# Tuning a minibinder against prefoldin subunit beta

The target is prefoldin subunit beta from a Candidatus Aenigmatarchaeota archaeon. Its site combines a helical surface, where nonpolar and charged residues mingle, with neighbouring strands and a short loop.

Target sequence: MADESVEQEYLLLQQQLRNILIQKEALKLQIAEIDAALNELSRCEEENVYKLVGNVMIKKKKEEVEKELNEVKEDSQIRINSLESVEKDLIEKIKRIEEKLKSKVS

The starting binder has 63 residues, forming two helices joined by a loop: MSDEEIKAIIREQLEEFLQEQLVMAAPDGDPNEDAREKLRKKMEKRLDRMMERVDKFLERLNQ

The two are predicted to dock like this:
Amino acid sequence: MADESVEQEYLLLQQQLRNILIQKEALKLQIAEIDAALNELSRCEEENVYKLVGNVMIKKKKEEVEKELNEVKEDSQIRINSLESVEKDLIEKIKRIEEKLKSKVS
Amino acid sequence: MSDEEIKAIIREQLEEFLQEQLVMAAPDGDPNEDAREKLRKKMEKRLDRMMERVDKFLERLNQ
């Protein structure tokens, strides 16, 4: 019962760590796309740009789009930092359980 | 939840975000459907690479 409980906790922590890593990597993909969009906007000399919302093209000021993109990027970076803190805690817990499991094998 | 279900959820969220942020300075004659298809294919490759990176990291961590 106790050994089975430790193994169940280990597997749960591994699944949680995988989910945290996937979330972090998805946010990094979002930031990369934002950076690409900001780079394209910096090369555009037009005052207005077109934003696709669903199937509709909406005309917006370039400056407004740049501000919105930077805000989303900042929010995503803050969330990545939070996920990295959780990731660190999960890794530490997993390492401690691994040491328990290794000592029982011998 | 399977890896395919996880990827589908992430892909849908990223595609929605990217479609809203798609910016065209000088639209050509071809409509938004082609841009969406190119975005979908590009996103699929990126998601596959992402899943591989995560799995490789976990394998090295558990060694």

All structures and effects on binding here are computed, not measured. Each variant is built on the current lead and compared with it. Residues belong to the binder unless assigned to the target.

## 1. p.Arg53Lys

Problem: Is this binder improved by p.Arg53Lys?

Solution: It appears so; predicted binding rises, and this variant becomes the current lead. In the second helix, Lys53 keeps arginine's salt bridge to target Glu25 and also packs against that residue. The added packing may outweigh the nearby positive charge of target Lys28.

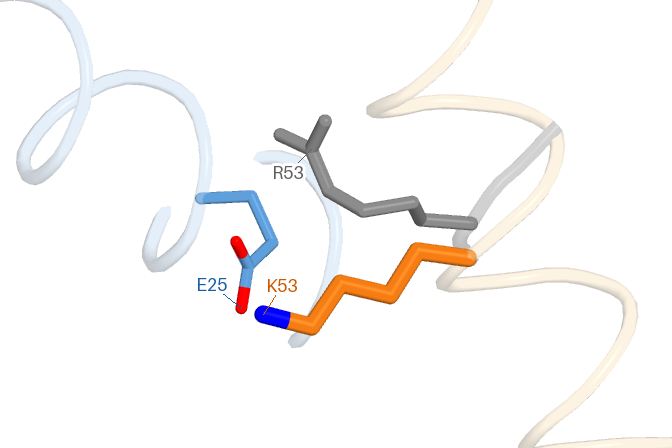
p.Arg53Lys beside target Glu25, with the old side chain gray, the new one orange and target residues blue. Each close-up shows one of several predicted models, with close polar atoms joined by dashes; the discussion ignores those that don't recur across predictions.

## 2. p.Leu18Ile/p.Gln19Lys/p.Met50Ala/p.Lys53Arg

Problem: Should p.Leu18Ile/p.Gln19Lys/p.Met50Ala/p.Lys53Arg be considered a gain-of-binding variant?

Solution: Yes, it is predicted to gain binding, and all four changes carry forward. Yet these positions shed contacts: Ile18 leaves target Glu33, Lys19 only grazes target Leu52, and Ala50 keeps target Glu25 while releasing target Ala26 and Leu29. The restored Arg53 holds the salt bridge. Elsewhere, the first helix gains packing and Leu22 forms a backbone hydrogen bond with target Leu52. Better overall seating may explain the gain, but no single change can be credited.

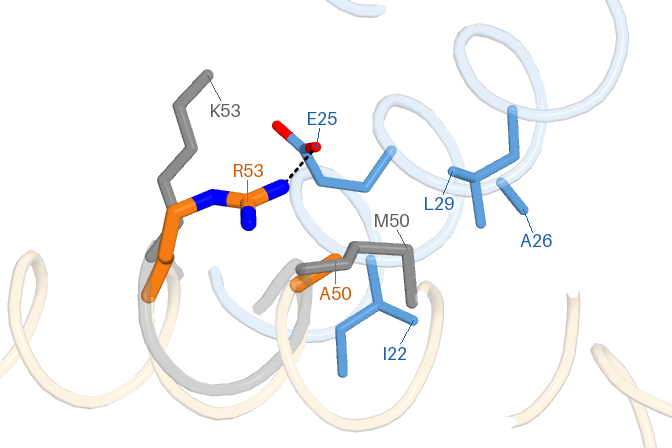
p.Met50Ala and p.Lys53Arg with target Ile22, Glu25, Ala26 and Leu29.

## 3. p.Leu22Glu

Problem: Frankly, is p.Leu22Glu bad news for binding?

Solution: Yes, predicted binding suffers. This loop position keeps its backbone hydrogen bond with target Leu52 but stops packing against it, as do Asn32 and Arg36. A charged glutamate probably cannot replace leucine in this nonpolar cluster.

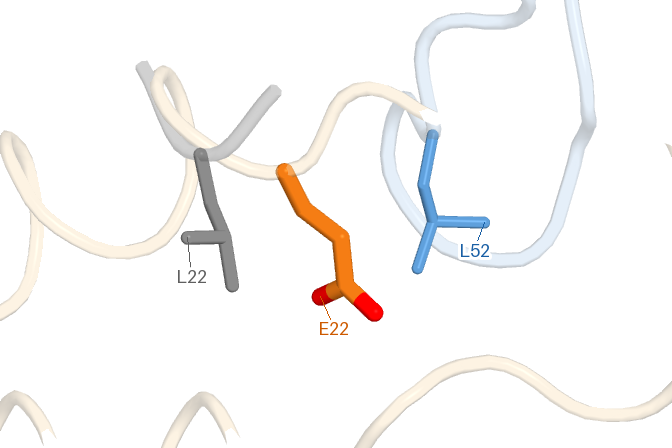
p.Leu22Glu beside target Leu52.

## 4. p.Arg46Ile

Problem: Is this binder improved by p.Arg46Ile?

Solution: It appears not; predicted binding is about the same, so the current lead stays. In the second helix, Arg46 packs on target Leu29 and forms a salt bridge with target Glu33, whereas isoleucine merely packs on the latter. The binder shifts, and new loop contacts may offset the losses.

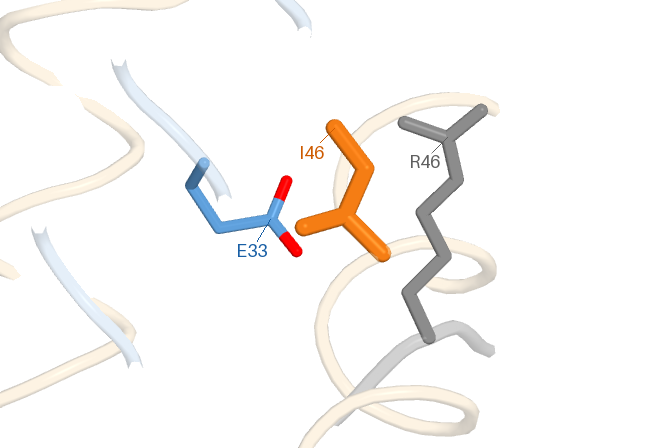
p.Arg46Ile near target Glu33, with the old binder overlaid on the new pose.

## 5. p.Leu14Phe

Problem: Should p.Leu14Phe be considered a gain-of-binding variant?

Solution: Yes, the model predicts a gain, making this the current lead. Leu14, in the first helix, only brushes target Ala26 and Gln30, while phenylalanine packs against both. The larger ring plausibly fills space beside the small alanine, although Ile10 and Met43 each give up a contact.

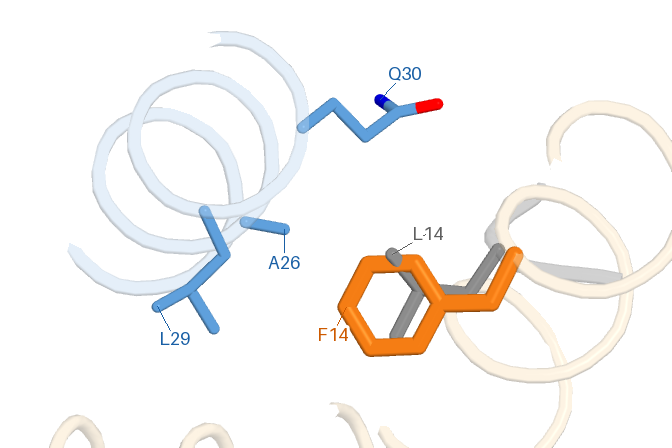
p.Leu14Phe with target Ala26, Leu29 and Gln30.

## 6. p.Ile10Tyr

Problem: Does p.Ile10Tyr spell trouble for binding?

Solution: Yes, predicted binding falls sharply. Ile10, one helical turn from Phe14, rests on target Ile22 and Ala26; tyrosine keeps only the alanine. The loop also loses its Leu22 hydrogen bond and packing with target Leu52. A bulky ring here may disturb how the whole binder sits.

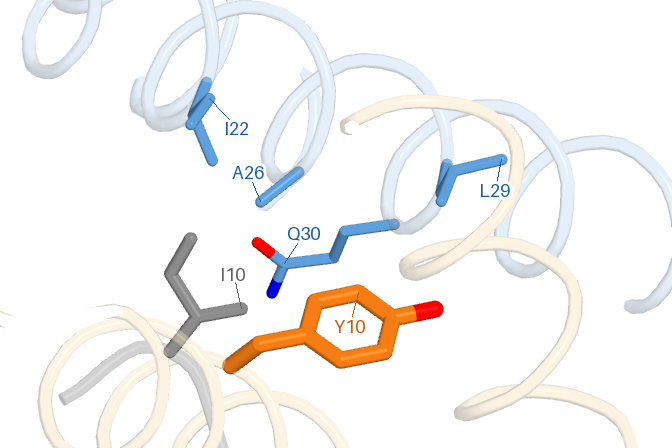
p.Ile10Tyr with target Ile22, Ala26, Leu29 and Gln30.

## 7. p.Ala26Tyr/p.Pro27Asp/p.Arg46Lys/p.Asn62Glu

Problem: Is this binder improved by p.Ala26Tyr/p.Pro27Asp/p.Arg46Lys/p.Asn62Glu?

Solution: It appears not; modelled binding worsens greatly. In the loop, Tyr26 gains packing on target Tyr50, but Asp27 loses proline's contact there and approaches the like-charged target Glu46. Lys46 keeps the salt bridge to target Glu33, while Glu62 forfeits a hydrogen bond to target Gln14. This variant cannot separate their contributions.

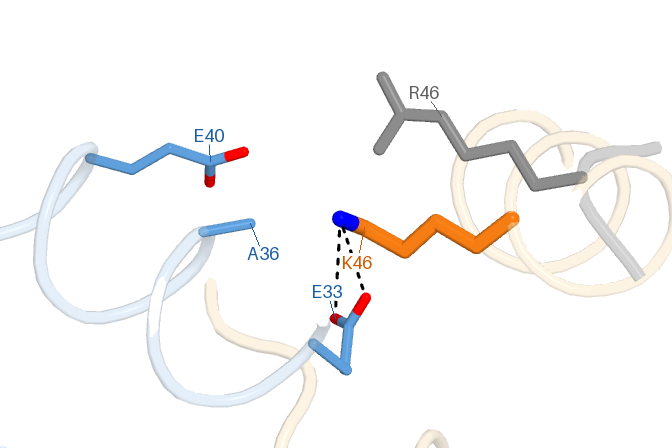
p.Arg46Lys with target Glu33, Ala36 and Glu40, with the old binder overlaid on the new pose.

## 8. p.Glu20Ala/p.Arg46Lys/p.Phe57Met/p.Leu58Ile

Problem: Should p.Glu20Ala/p.Arg46Lys/p.Phe57Met/p.Leu58Ile be considered a gain-of-binding variant?

Solution: No, it is predicted to lose binding heavily. Ala20 gives up a marginal touch on target Lys51, and Lys46 preserves arginine's contacts. Near the end of the second helix, Met57 leaves target Leu21, and Ile58 keeps target Arg18 but loses target Leu17 and Leu21. Uncovering these leucines is a plausible cause, though no change is isolated.

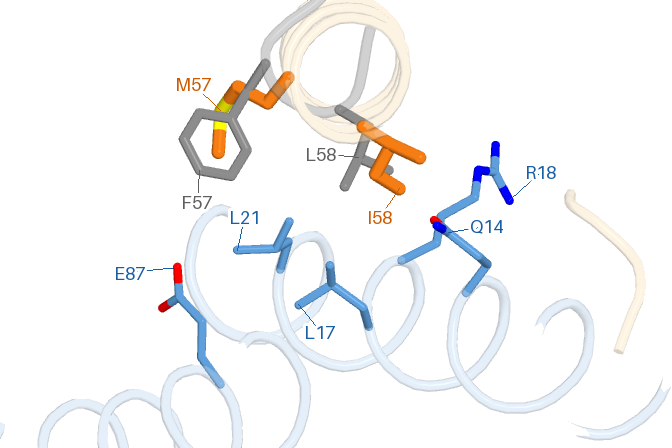
p.Leu58Ile and p.Phe57Met with target Gln14, Leu17, Arg18, Leu21 and Glu87.

## 9. p.Ala35Thr

Problem: Is p.Ala35Thr bad news for binding?

Solution: Yes, computed binding weakens. Ala35 makes no lasting target contact, and threonine only grazes target Met57, which explains little. The binder shifts, however, and Ile10 and Phe14 leave target Ala26. Threonine's branched side chain may suit the second helix less well than alanine.

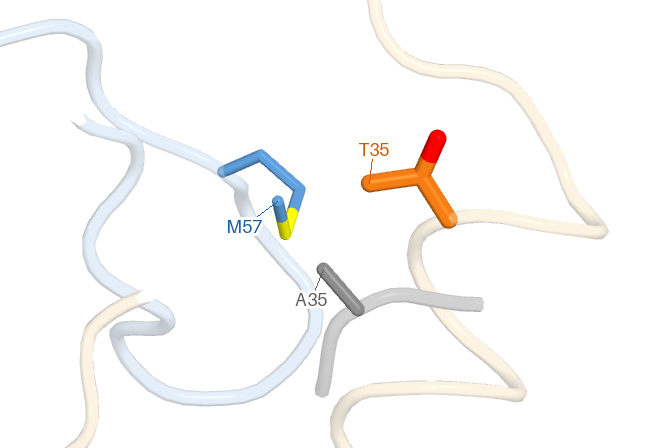
p.Ala35Thr near target Met57, with the old binder overlaid on the new pose.

## 10. p.Pro27Lys

Problem: Is this binder improved by p.Pro27Lys?

Solution: It appears not; predicted binding is far weaker. Pro27 lies against target Tyr50, whereas lysine packs on target Glu46 without forming a salt bridge. The binder moves, and the Leu22 hydrogen bond to target Leu52 disappears. Proline's rigid ring probably helps shape the loop.

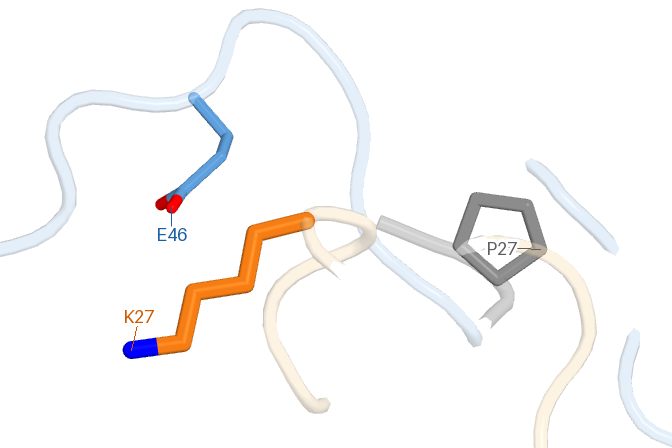
p.Pro27Lys near target Glu46, with the old binder overlaid on the new pose.

## 11. p.Ala50Pro

Problem: Should p.Ala50Pro be considered a gain-of-binding variant?

Solution: No, the model predicts a large loss. Proline trades alanine's packing on target Glu25 for a faint contact with target Leu29. The binder shifts, breaking the Arg36 hydrogen bond to target Gly54. Lacking a backbone amide hydrogen, proline likely distorts the middle of the second helix.

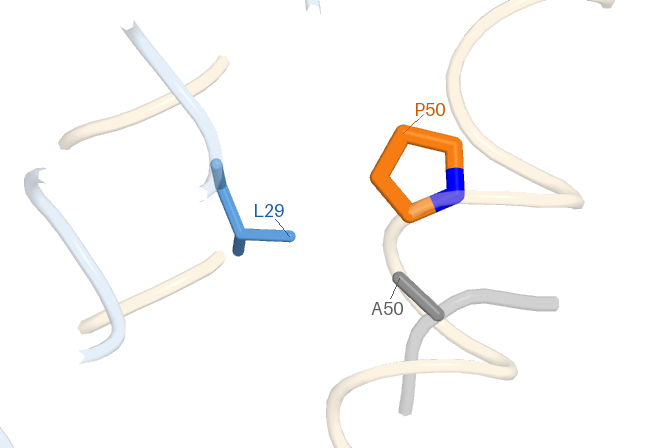
p.Ala50Pro near target Leu29, with the old binder overlaid on the new pose.

## 12. p.Leu58Glu

Problem: Does p.Leu58Glu spell trouble for binding?

Solution: Yes, predicted binding drops steeply. Leu58 nestles against target Leu17, Arg18 and Leu21, but with glutamate the model cannot place the binder reliably. Despite the nearby arginine, this patch seems to need nonpolar packing more than an opposite charge.

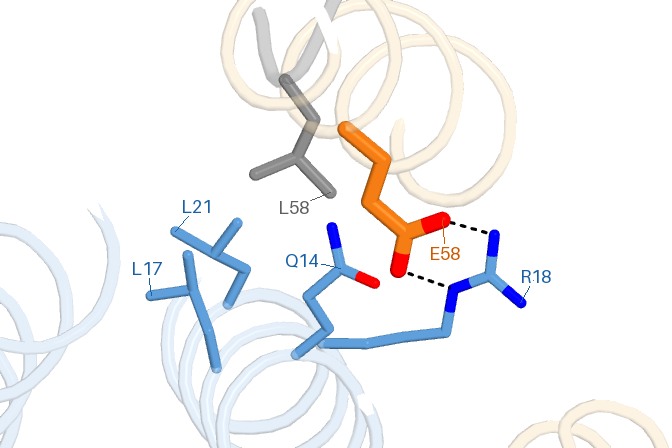
p.Leu58Glu with target Gln14, Leu17, Arg18 and Leu21.

## 13. p.Pro27Asp

Problem: Is this binder improved by p.Pro27Asp?

Solution: It appears not; modelled binding worsens greatly. Aspartate leaves target Tyr50 for the like-charged target Glu46, the binder shifts, and the Leu22 hydrogen bond is lost again. This change alone could account for variant 7. Because lysine also fares badly, losing proline probably matters more than charge.

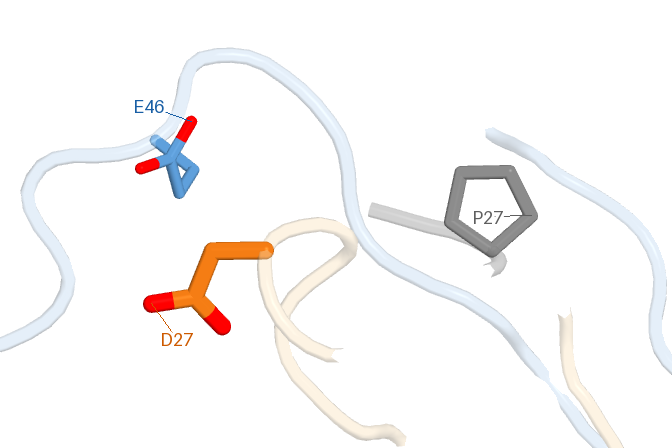
p.Pro27Asp near target Glu46, with the old binder overlaid on the new pose.

## 14. p.Gln13Lys/p.Phe17Asn/p.Leu39Asn/p.Ala50Val

Problem: Should p.Gln13Lys/p.Phe17Asn/p.Leu39Asn/p.Ala50Val be considered a gain-of-binding variant?

Solution: No, predicted binding is much weaker, and no reliable arrangement emerges. In the current lead, Phe17 covers target Gln30, Glu33 and Ile34, and Leu39 meets target Glu33. Gln13 only brushes target Gln30, and Ala50 rests on target Glu25. The two small, polar asparagines are plausible suspects, but individual effects remain unknown.

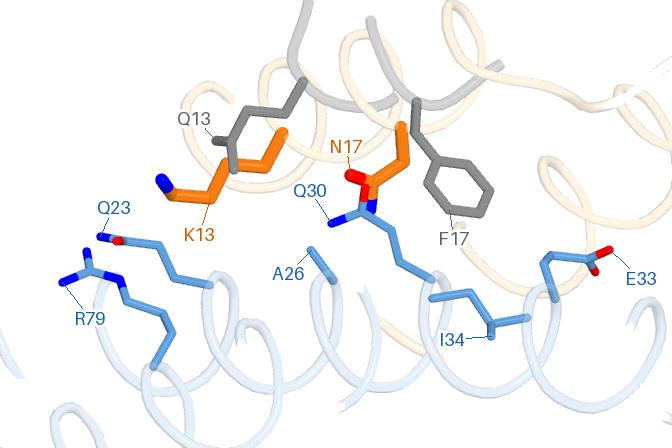
p.Phe17Asn and p.Gln13Lys overlaid on the earlier pose, with target Gln23, Ala26, Gln30, Glu33, Ile34 and Arg79.

## 15. p.Lys42Arg

Problem: Is p.Lys42Arg bad news for binding?

Solution: No, the predicted effect is about neutral, and the current lead stays. Arginine at this second-helix position keeps lysine's salt bridge to target Glu33 but loses its packing there. Either positive side chain seems adequate.

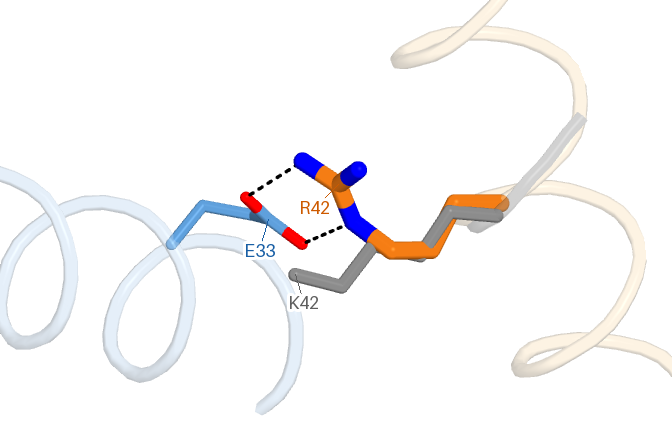
p.Lys42Arg beside target Glu33.

## 16. p.Leu47Asp/p.Val54Gln/p.Phe57Tyr/p.Leu58Asp

Problem: Is this binder improved by p.Leu47Asp/p.Val54Gln/p.Phe57Tyr/p.Leu58Asp?

Solution: It appears not; predicted binding falls sharply, with no dependable placement. In the current lead, Val54, Phe57 and Leu58 all pack on target Leu21, while Leu47 skims target Ile22 and Leu29. All four replacements make this helix face more polar, probably spoiling its nonpolar fit, though none can be singled out.

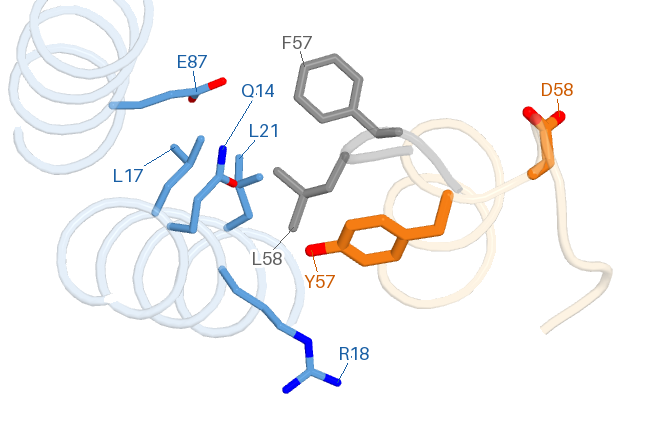
p.Phe57Tyr and p.Leu58Asp overlaid on the earlier pose, with target Gln14, Leu17, Arg18, Leu21 and Glu87.

## What this target wants

The best design is variant 5, which differs from the start by p.Leu14Phe/p.Leu18Ile/p.Gln19Lys/p.Met50Ala. It is predicted to bind far better, through a confidently modelled interface.

Final sequence: MSDEEIKAIIREQFEEFIKEQLVMAAPDGDPNEDAREKLRKKMEKRLDRAMERVDKFLERLNQ

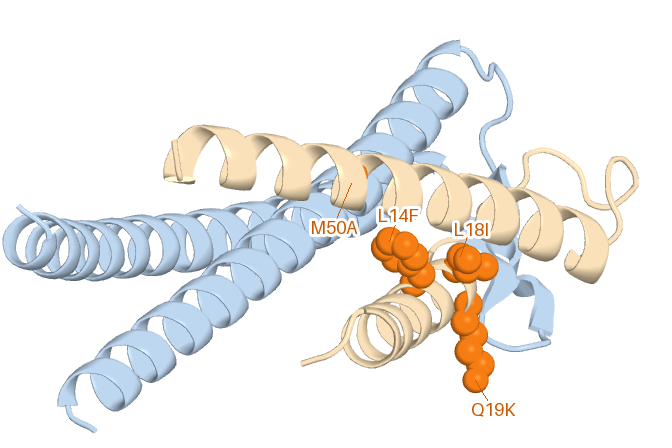
The final complex, with the target pale blue, the binder pale orange and side chains that differ from the start as orange spheres.

The predictions favor nonpolar side chains along the target helix. Val54, Phe57 and Leu58 cover the patch around target Leu21, compact Ile10 fits against target Ile22 and Ala26, and aromatic Phe14 and Phe17 flank target Gln30. Of these, only positions 10, 14 and 58 are tested singly.

Against the target's strands, the predictions favor nonpolar Leu22 on target Leu52 and rigid Pro27 on target Tyr50, with backbone hydrogen bonds from Leu22 and Met24 securing the loop. Positive residues meet target Glu25 and Glu33, with some latitude: lysine or arginine serves at 42 and 53, and isoleucine is tolerated at 46.

The changes to avoid, by these predictions, are a negative charge at 22 or 58, either charge at 27, tyrosine at 10, and threonine at 35 or proline at 50 within the second helix.